Target, a DUF4357 domain-containing protein from Pseudomonadota: MKKQSILHCDIKGLKARGYLVPNGFLVLKGSEAVHAERPSVKKWPWPRNMRQKLLEDGALIDKDVRLEFTEDVEFSSPSAAAAVIHGGHTNGLTAWKDWKGKTLKDMGSV

Starting binder, a nanobody numbered sequentially along its chain: QVQLQESGGGLVQAGGSLKLSCTASGLTDDIIALGWFRQIARKKREFVASISRSRGRTNYLDSVKGRFIISRDDAKNTLYLQMNSLKPEDTAVYYCAAAWFRRKRNSESQYAYWGQGTQVTVSS

Predicted structure:
Amino acid sequence: MKKQSILHCDIKGLKARGYLVPNGFLVLKGSEAVHAERPSVKKWPWPRNMRQKLLEDGALIDKDVRLEFTEDVEFSSPSAAAAVIHGGHTNGLTAWKDWKGKTLKDMGSV
Amino acid sequence: QVQLQESGGGLVQAGGSLKLSCTASGLTDDIIALGWFRQIARKKREFVASISRSRGRTNYLDSVKGRFIISRDDAKNTLYLQMNSLKPEDTAVYYCAAAWFRRKRNSESQYAYWGQGTQVTVSS
């Protein structure tokens, strides 16, 4: 497979980078995630639980005001990756954008 | 809710074969891989085999490679471990597990959901 376009997920001044892989989404080393979880994790706790497993694994580390990926990590979908970065349930089709701001939703209709 | 349940363990003579099953319920699209771990008495739980959901790529512990075959039946939501040429050293509790993410090396910490385990005993 040829190298895919790098996509960006920006939230609260934090930057994450990744790209689509077959049946998944790869988040690149050095990508940042918000420190605090969203209130939605009370109803849908899976993003908090996934973040906790990543911290236990060492693939994600606590940098005080943000979390940071220590290596490339593959997730099953753009939404799973975005949920980790945003700290809660997130639509990956709108959260991941190319450098011109075009979302995965915009690209998928091509 | 993801639930995993192993079956098919038991007593078998050295050189024999056994097939483990793991029935999964509540699997969500965020599960990227399924695998087997084992715990030999008084030792840490060790990776045995994994299979990815995307391309069916498999990975094995070196000492079981060529003897054990991991597979899955997506229609039945069942993971299998065919264990051939069993040795007394394979005696352990075998656990089925499901992972949310992958990185280069296999580790227990990548797996979010675990079954209760099934005992395999290989007699000489």

The site on the target combines a helical face (W46, N49, M50, K53, L54, E56, D57), a strand (V73, E74, F75) flanked by E71 and S76, and a patch around P22. The binder's CDR3 lays W100 and F101 against the helix, pairs its backbone with the target's E74, and surrounds the target's D57 with polar groups. CDR1 lies by the strand, and CDR2 reaches P22 and N23. All structures and binding effects here are computed, not measured.

Each variant is compared with the template, the best design so far, which changes only when a variant improves on it.

## Variant 1: I32D

With I32D in CDR1, predicted binding is much weaker. The isoleucine rests against the target's E74 and F75, whereas the variant has no reliable pose. A carboxylate probably suits neither the neighbouring acid nor the aromatic ring.

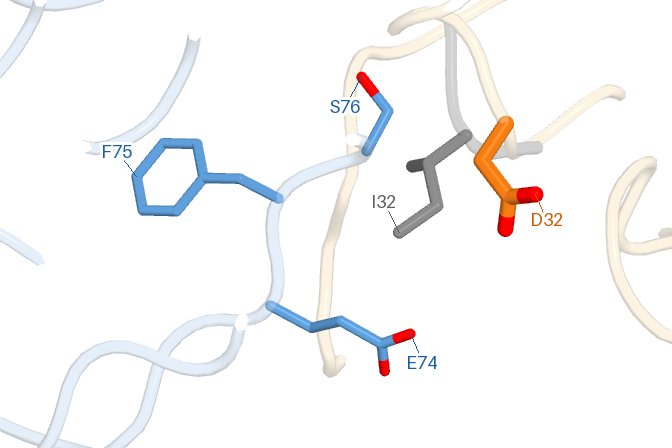
I32D overlaid on the template's pose near the target's E74, F75 and S76, with the old side chain gray, the new one orange and target residues blue. Here and below, any dashes link polar atoms that lie close in one sampled model; a bond that most other predictions lack is treated as absent in the text.

## Variant 2: Y111G

Y111G in CDR3 is expected to be a far weaker binder. The tyrosine makes a backbone hydrogen bond to the target's K53. Glycine could do that too, yet the model cannot place the variant with confidence, so the side chain may help shape the loop.

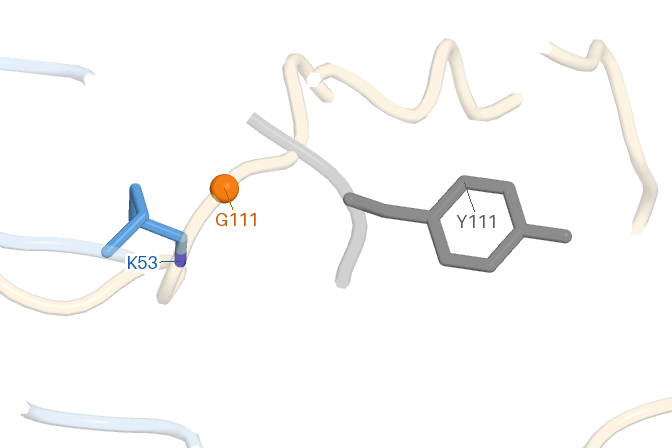
Y111G overlaid on the template's pose, beside the target's K53.

## Variant 3: Y111S

The predicted effect of Y111S is strongly negative, and the pose is uncertain. Serine has a hydroxyl and is less flexible than glycine, but apparently neither property replaces the ring.

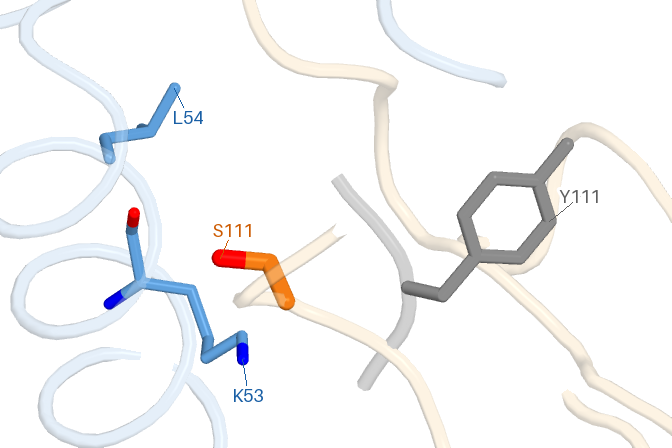
Y111S overlaid on the template's pose, near the target's K53 and L54.

## Variant 4: I32H

I32H is less likely to bind, by the model. No dependable pose emerges, and a polar ring may fit poorly where isoleucine meets the target's E74 and F75.

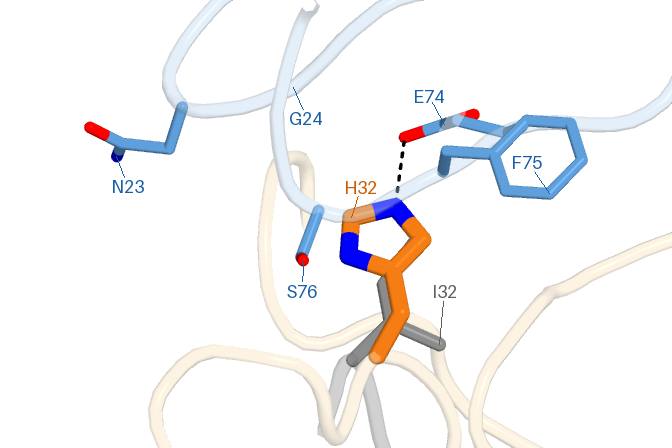
I32H near the target's N23, E74, F75 and S76.

## Variant 5: F101I and S109Y

Together, F101I and S109Y make predicted binding far weaker. In the template, CDR3's F101 nestles among the target's K53, L54, D57, V73 and F75, while S109 hydrogen-bonds to D57. Losing the ring or crowding that acid could each do harm, but the variant has no trustworthy pose and the mutations cannot be separated.

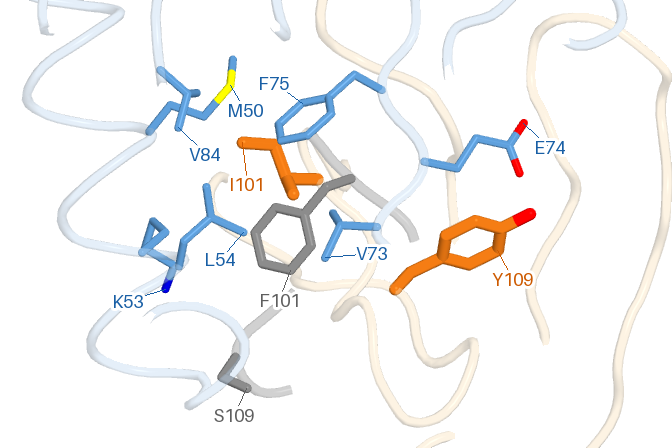
F101I and S109Y overlaid on the template's pose, with the target's M50, K53, L54, V73 and F75.

## Variant 6: Y111N

Y111N is much less likely to bind, by the model. The pose is again unresolved, suggesting that a mid-sized amide cannot support the backbone bond to the target's K53 as tyrosine does.

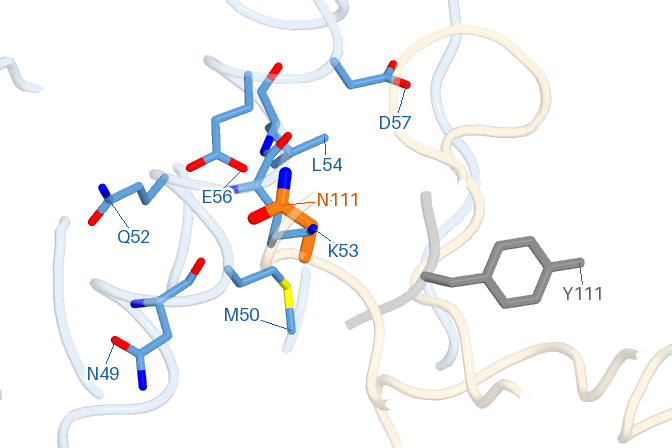
Y111N overlaid on the template's pose, near the target's M50, K53, L54 and D57.

## Variant 7: S109N

S109N leaves predicted binding essentially unchanged. The asparagine still lies against the target's D57, but trades serine's hydrogen bond to that residue for one to the backbone of E56. The exchange seems even, and the template keeps serine.

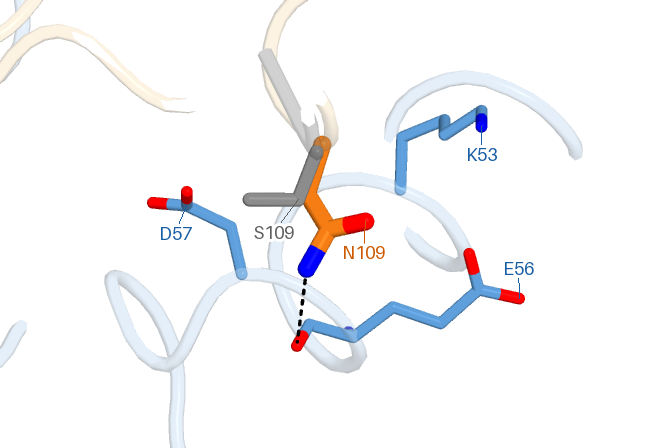
S109N beside the target's K53, E56 and D57.

## Variant 8: R102S

With R102S in CDR3, predicted binding is stronger. Serine gives up arginine's salt bridge to the target's E74 but preserves the hydrogen bond between their backbones. That pairing appears to be what matters, and a small side chain may let it settle more easily. This variant becomes the template.

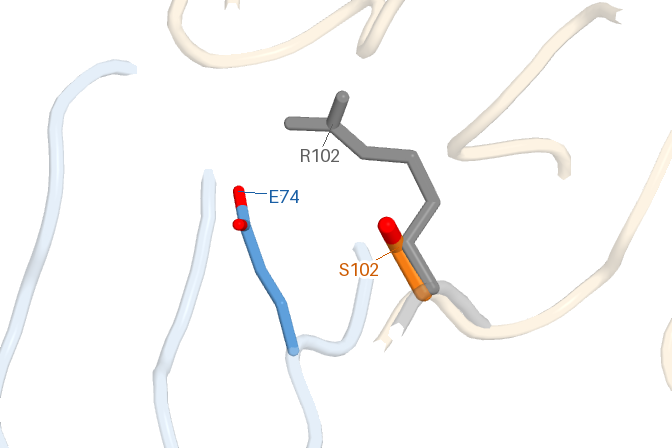
R102S beside the target's E74.

## Variant 9: I32Y

I32Y is expected to be a much weaker binder. In the current template, isoleucine touches the target's E74, F75 and S76. Tyrosine yields no convincing pose, plausibly because there is too little room against the strand.

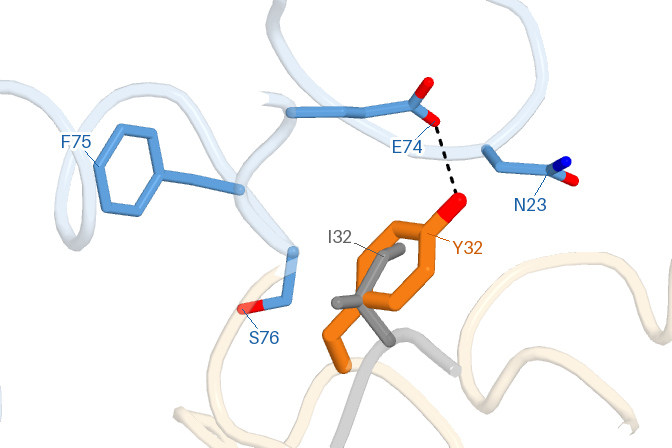
I32Y near the target's N23, E74, F75 and S76.

## Variant 10: S52T

For S52T in CDR2, the predicted effect is sharply negative. The serine has no persistent contact with the target and the variant's pose is unreliable, so contacts offer no explanation. Threonine's branch next to the backbone may disturb the binder's own packing.

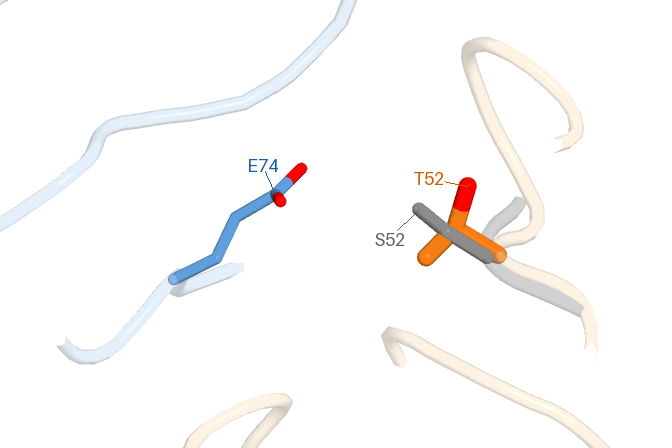
S52T overlaid on the template's pose, near the target's E74.

## Variant 11: I32L and R55L

Combining I32L with R55L gives weaker predicted binding. L32 keeps the same neighbours on the target, but CDR2's L55 loses arginine's contact with P22 and its salt bridge to E74, and only grazes M1.

The binder's D29 and S54 also let go of the target's S76 and N23, while CDR3 gains hydrogen bonds to K53 and D57. The lost arginine is a plausible cause, though neither mutation is isolated.

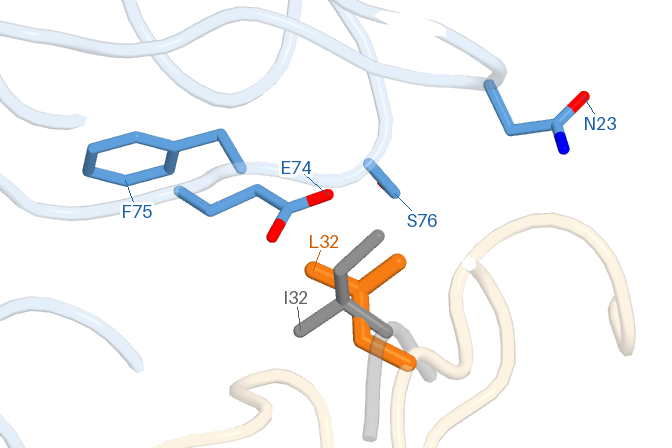
I32L near the target's N23, E74, F75 and S76.

## Variant 12: D30N

D30N in CDR1 is more likely to bind, by the model. The aspartate hardly reaches the target's S76, whereas asparagine settles against M50, perhaps because a neutral amide is easier to place by a nonpolar surface. The binder's R105 also engages the target's D57, through a salt bridge and a bond to its backbone, and touches E71. The template now carries D30N and R102S.

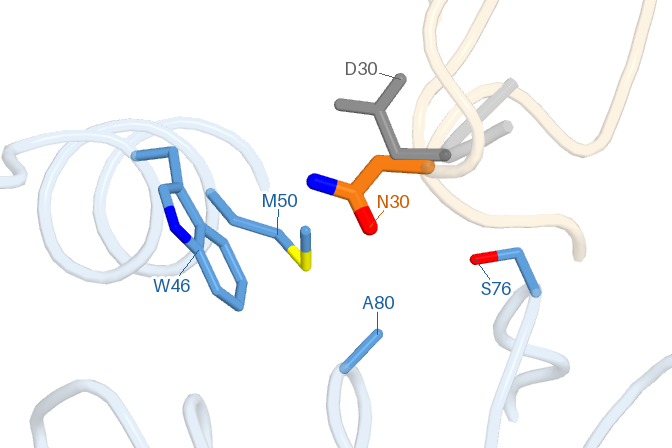
D30N with the target's W46, M50, S76 and A80.

## Variant 13: Y111F

The predicted effect of Y111F is negative. Phenylalanine retains the backbone bond to the target's K53, and the binder's N30 gains contact with W46, but the binder's R55 and R105 lose their salt bridges to E74 and D57. The ring seems enough to preserve a pose, with the hydroxyl helping indirectly.

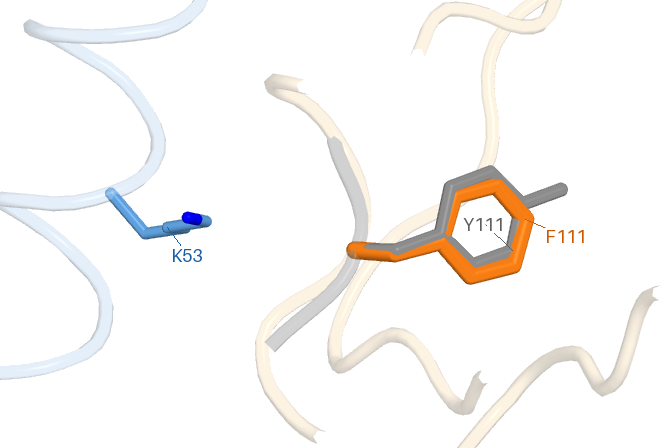
Y111F beside the target's K53.

## Variant 14: I32A and S52N

The double mutant I32A/S52N is expected to be a stronger binder. Alanine keeps only the contact with the target's F75, giving up E74 and S76. N52 hydrogen-bonds to the target's E74, as S52 does in the current template, and the binder's N30 picks up W46.

Less bulk at position 32 may let the loops seat better, but the credit belongs to the pair. Both mutations join the template.

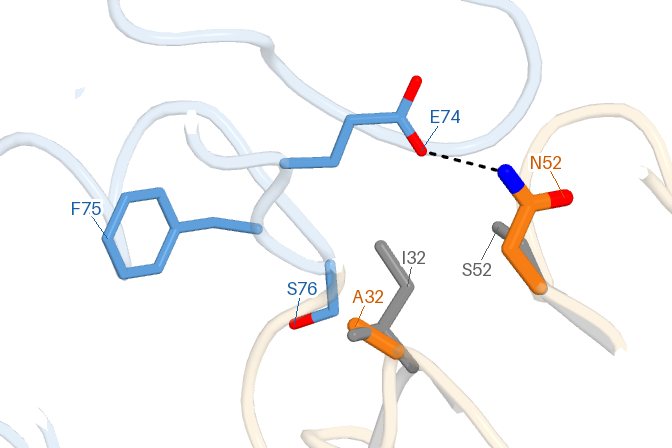
I32A and S52N near the target's E74, F75 and S76.

## Variant 15: S109D

Predicted binding is weaker with S109D. The backbone bond to the target's K53 survives, but serine's hydrogen bond and close contact with D57 are lost, as is the contact between the binder's N30 and W46. Repulsion from the target's E56 and D57 would explain why aspartate fares worse than neutral asparagine does here.

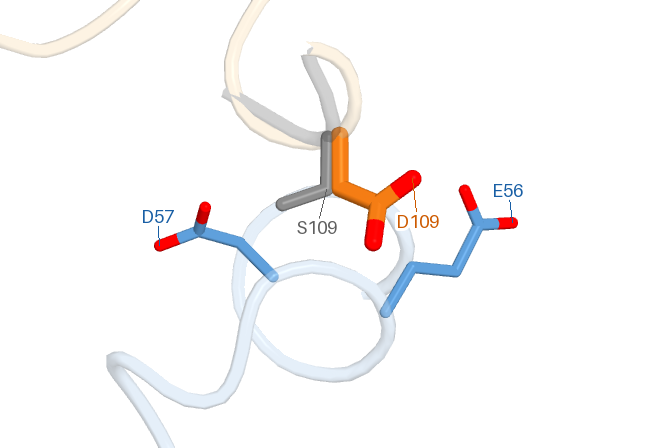
S109D beside the target's E56 and D57.

## Variant 16: Y111R

Y111R is far less likely to bind, by the model, and cannot be positioned reliably. Arginine is large, but its flexible, charged chain evidently does not replace an aromatic ring where the loop meets the target's K53.

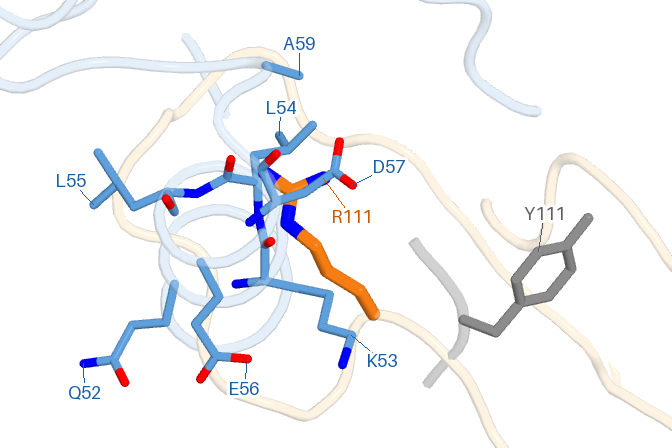
Y111R overlaid on the template's pose, near the target's K53, L54, E56 and D57.

## Variant 17: K104R

The predicted effect of K104R in CDR3 is neutral. Both side chains merely brush the target's E71, so one positive charge seems as good as the other, although the binder's N30 loses contact with W46. Lysine stays in the template.

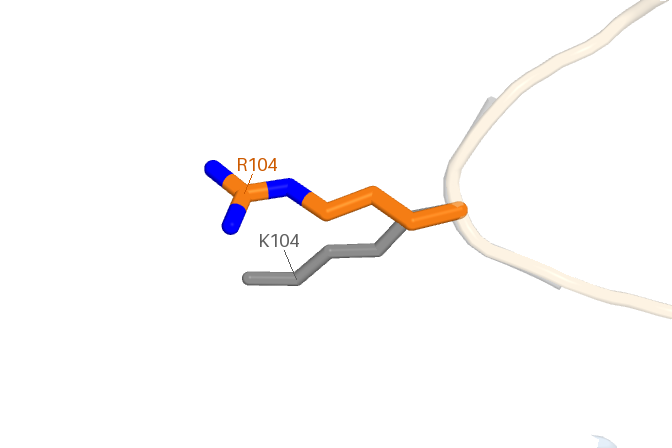
K104R, with no target residue close enough to be drawn.

## Variant 18: S102I

S102I makes predicted binding much weaker. Isoleucine keeps the backbone pairing with the target's E74 and adds contact with it, while the binder's R103 gains a bond to the backbone of D57. However, the binder's N52 loses its bond to E74, A32 shifts from F75 to S76, and F101 leaves D57. A bulky, nonpolar side chain beside the glutamate probably displaces its neighbours.

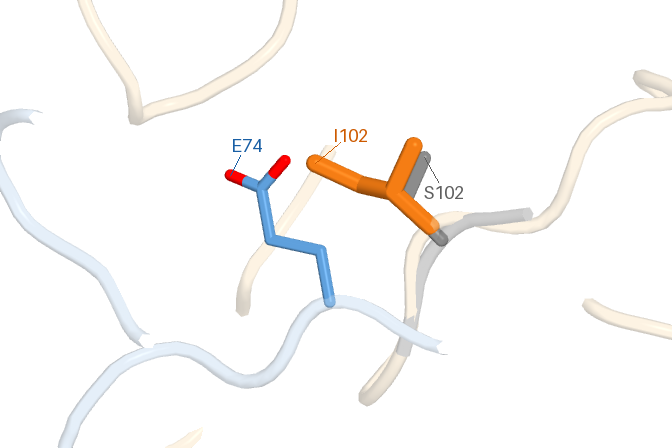
S102I beside the target's E74.

## The overall best design

Variant 14 is the best of the run, carrying D30N, I32A, S52N and R102S. Its modelled interface is confident, and its predicted binding is much stronger than the starting binder's.

Final sequence: QVQLQESGGGLVQAGGSLKLSCTASGLTDNIAALGWFRQIARKKREFVASINRSRGRTNYLDSVKGRFIISRDDAKNTLYLQMNSLKPEDTAVYYCAAAWFSRKRNSESQYAYWGQGTQVTVSS

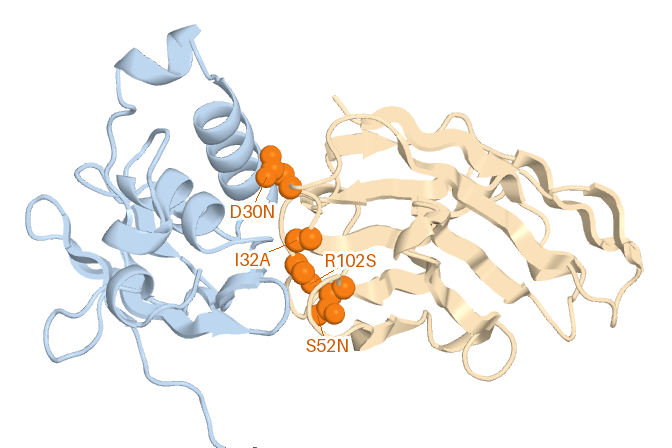
The whole final complex, with the target pale blue, the binder pale orange and the side chains that differ from the start as orange spheres.

## What this target wants

The predictions favor an aromatic core in CDR3, with the binder's W100 against the target's N49, M50 and K53, and F101 between the helix and the strand, though neither is tested alone. Binder position 111 wants tyrosine even though its contact with K53 runs through the backbone. Phenylalanine falls short, and the nonaromatic replacements fare far worse.

Around the target's E74 and F75, the model prefers compact side chains: serine at binder position 102, leaving the backbone pairing unhindered, and alanine at 32 together with asparagine at 52. The binder's S54 also hydrogen-bonds to E74, while R55 covers the target's V21 and P22. By the target's W46 and M50, asparagine is favored over aspartate at binder position 30.

The target's acidic D57 and E71 are met by the binder's R103 and R105, with S107, S109 and the backbone of Q110 bonding to D57. Binder position 109 accepts serine or asparagine, and 104 lysine or arginine. The predictions argue against acids at 32 and 109, rings at 32, and side chains branched next to the backbone at 52 and 102.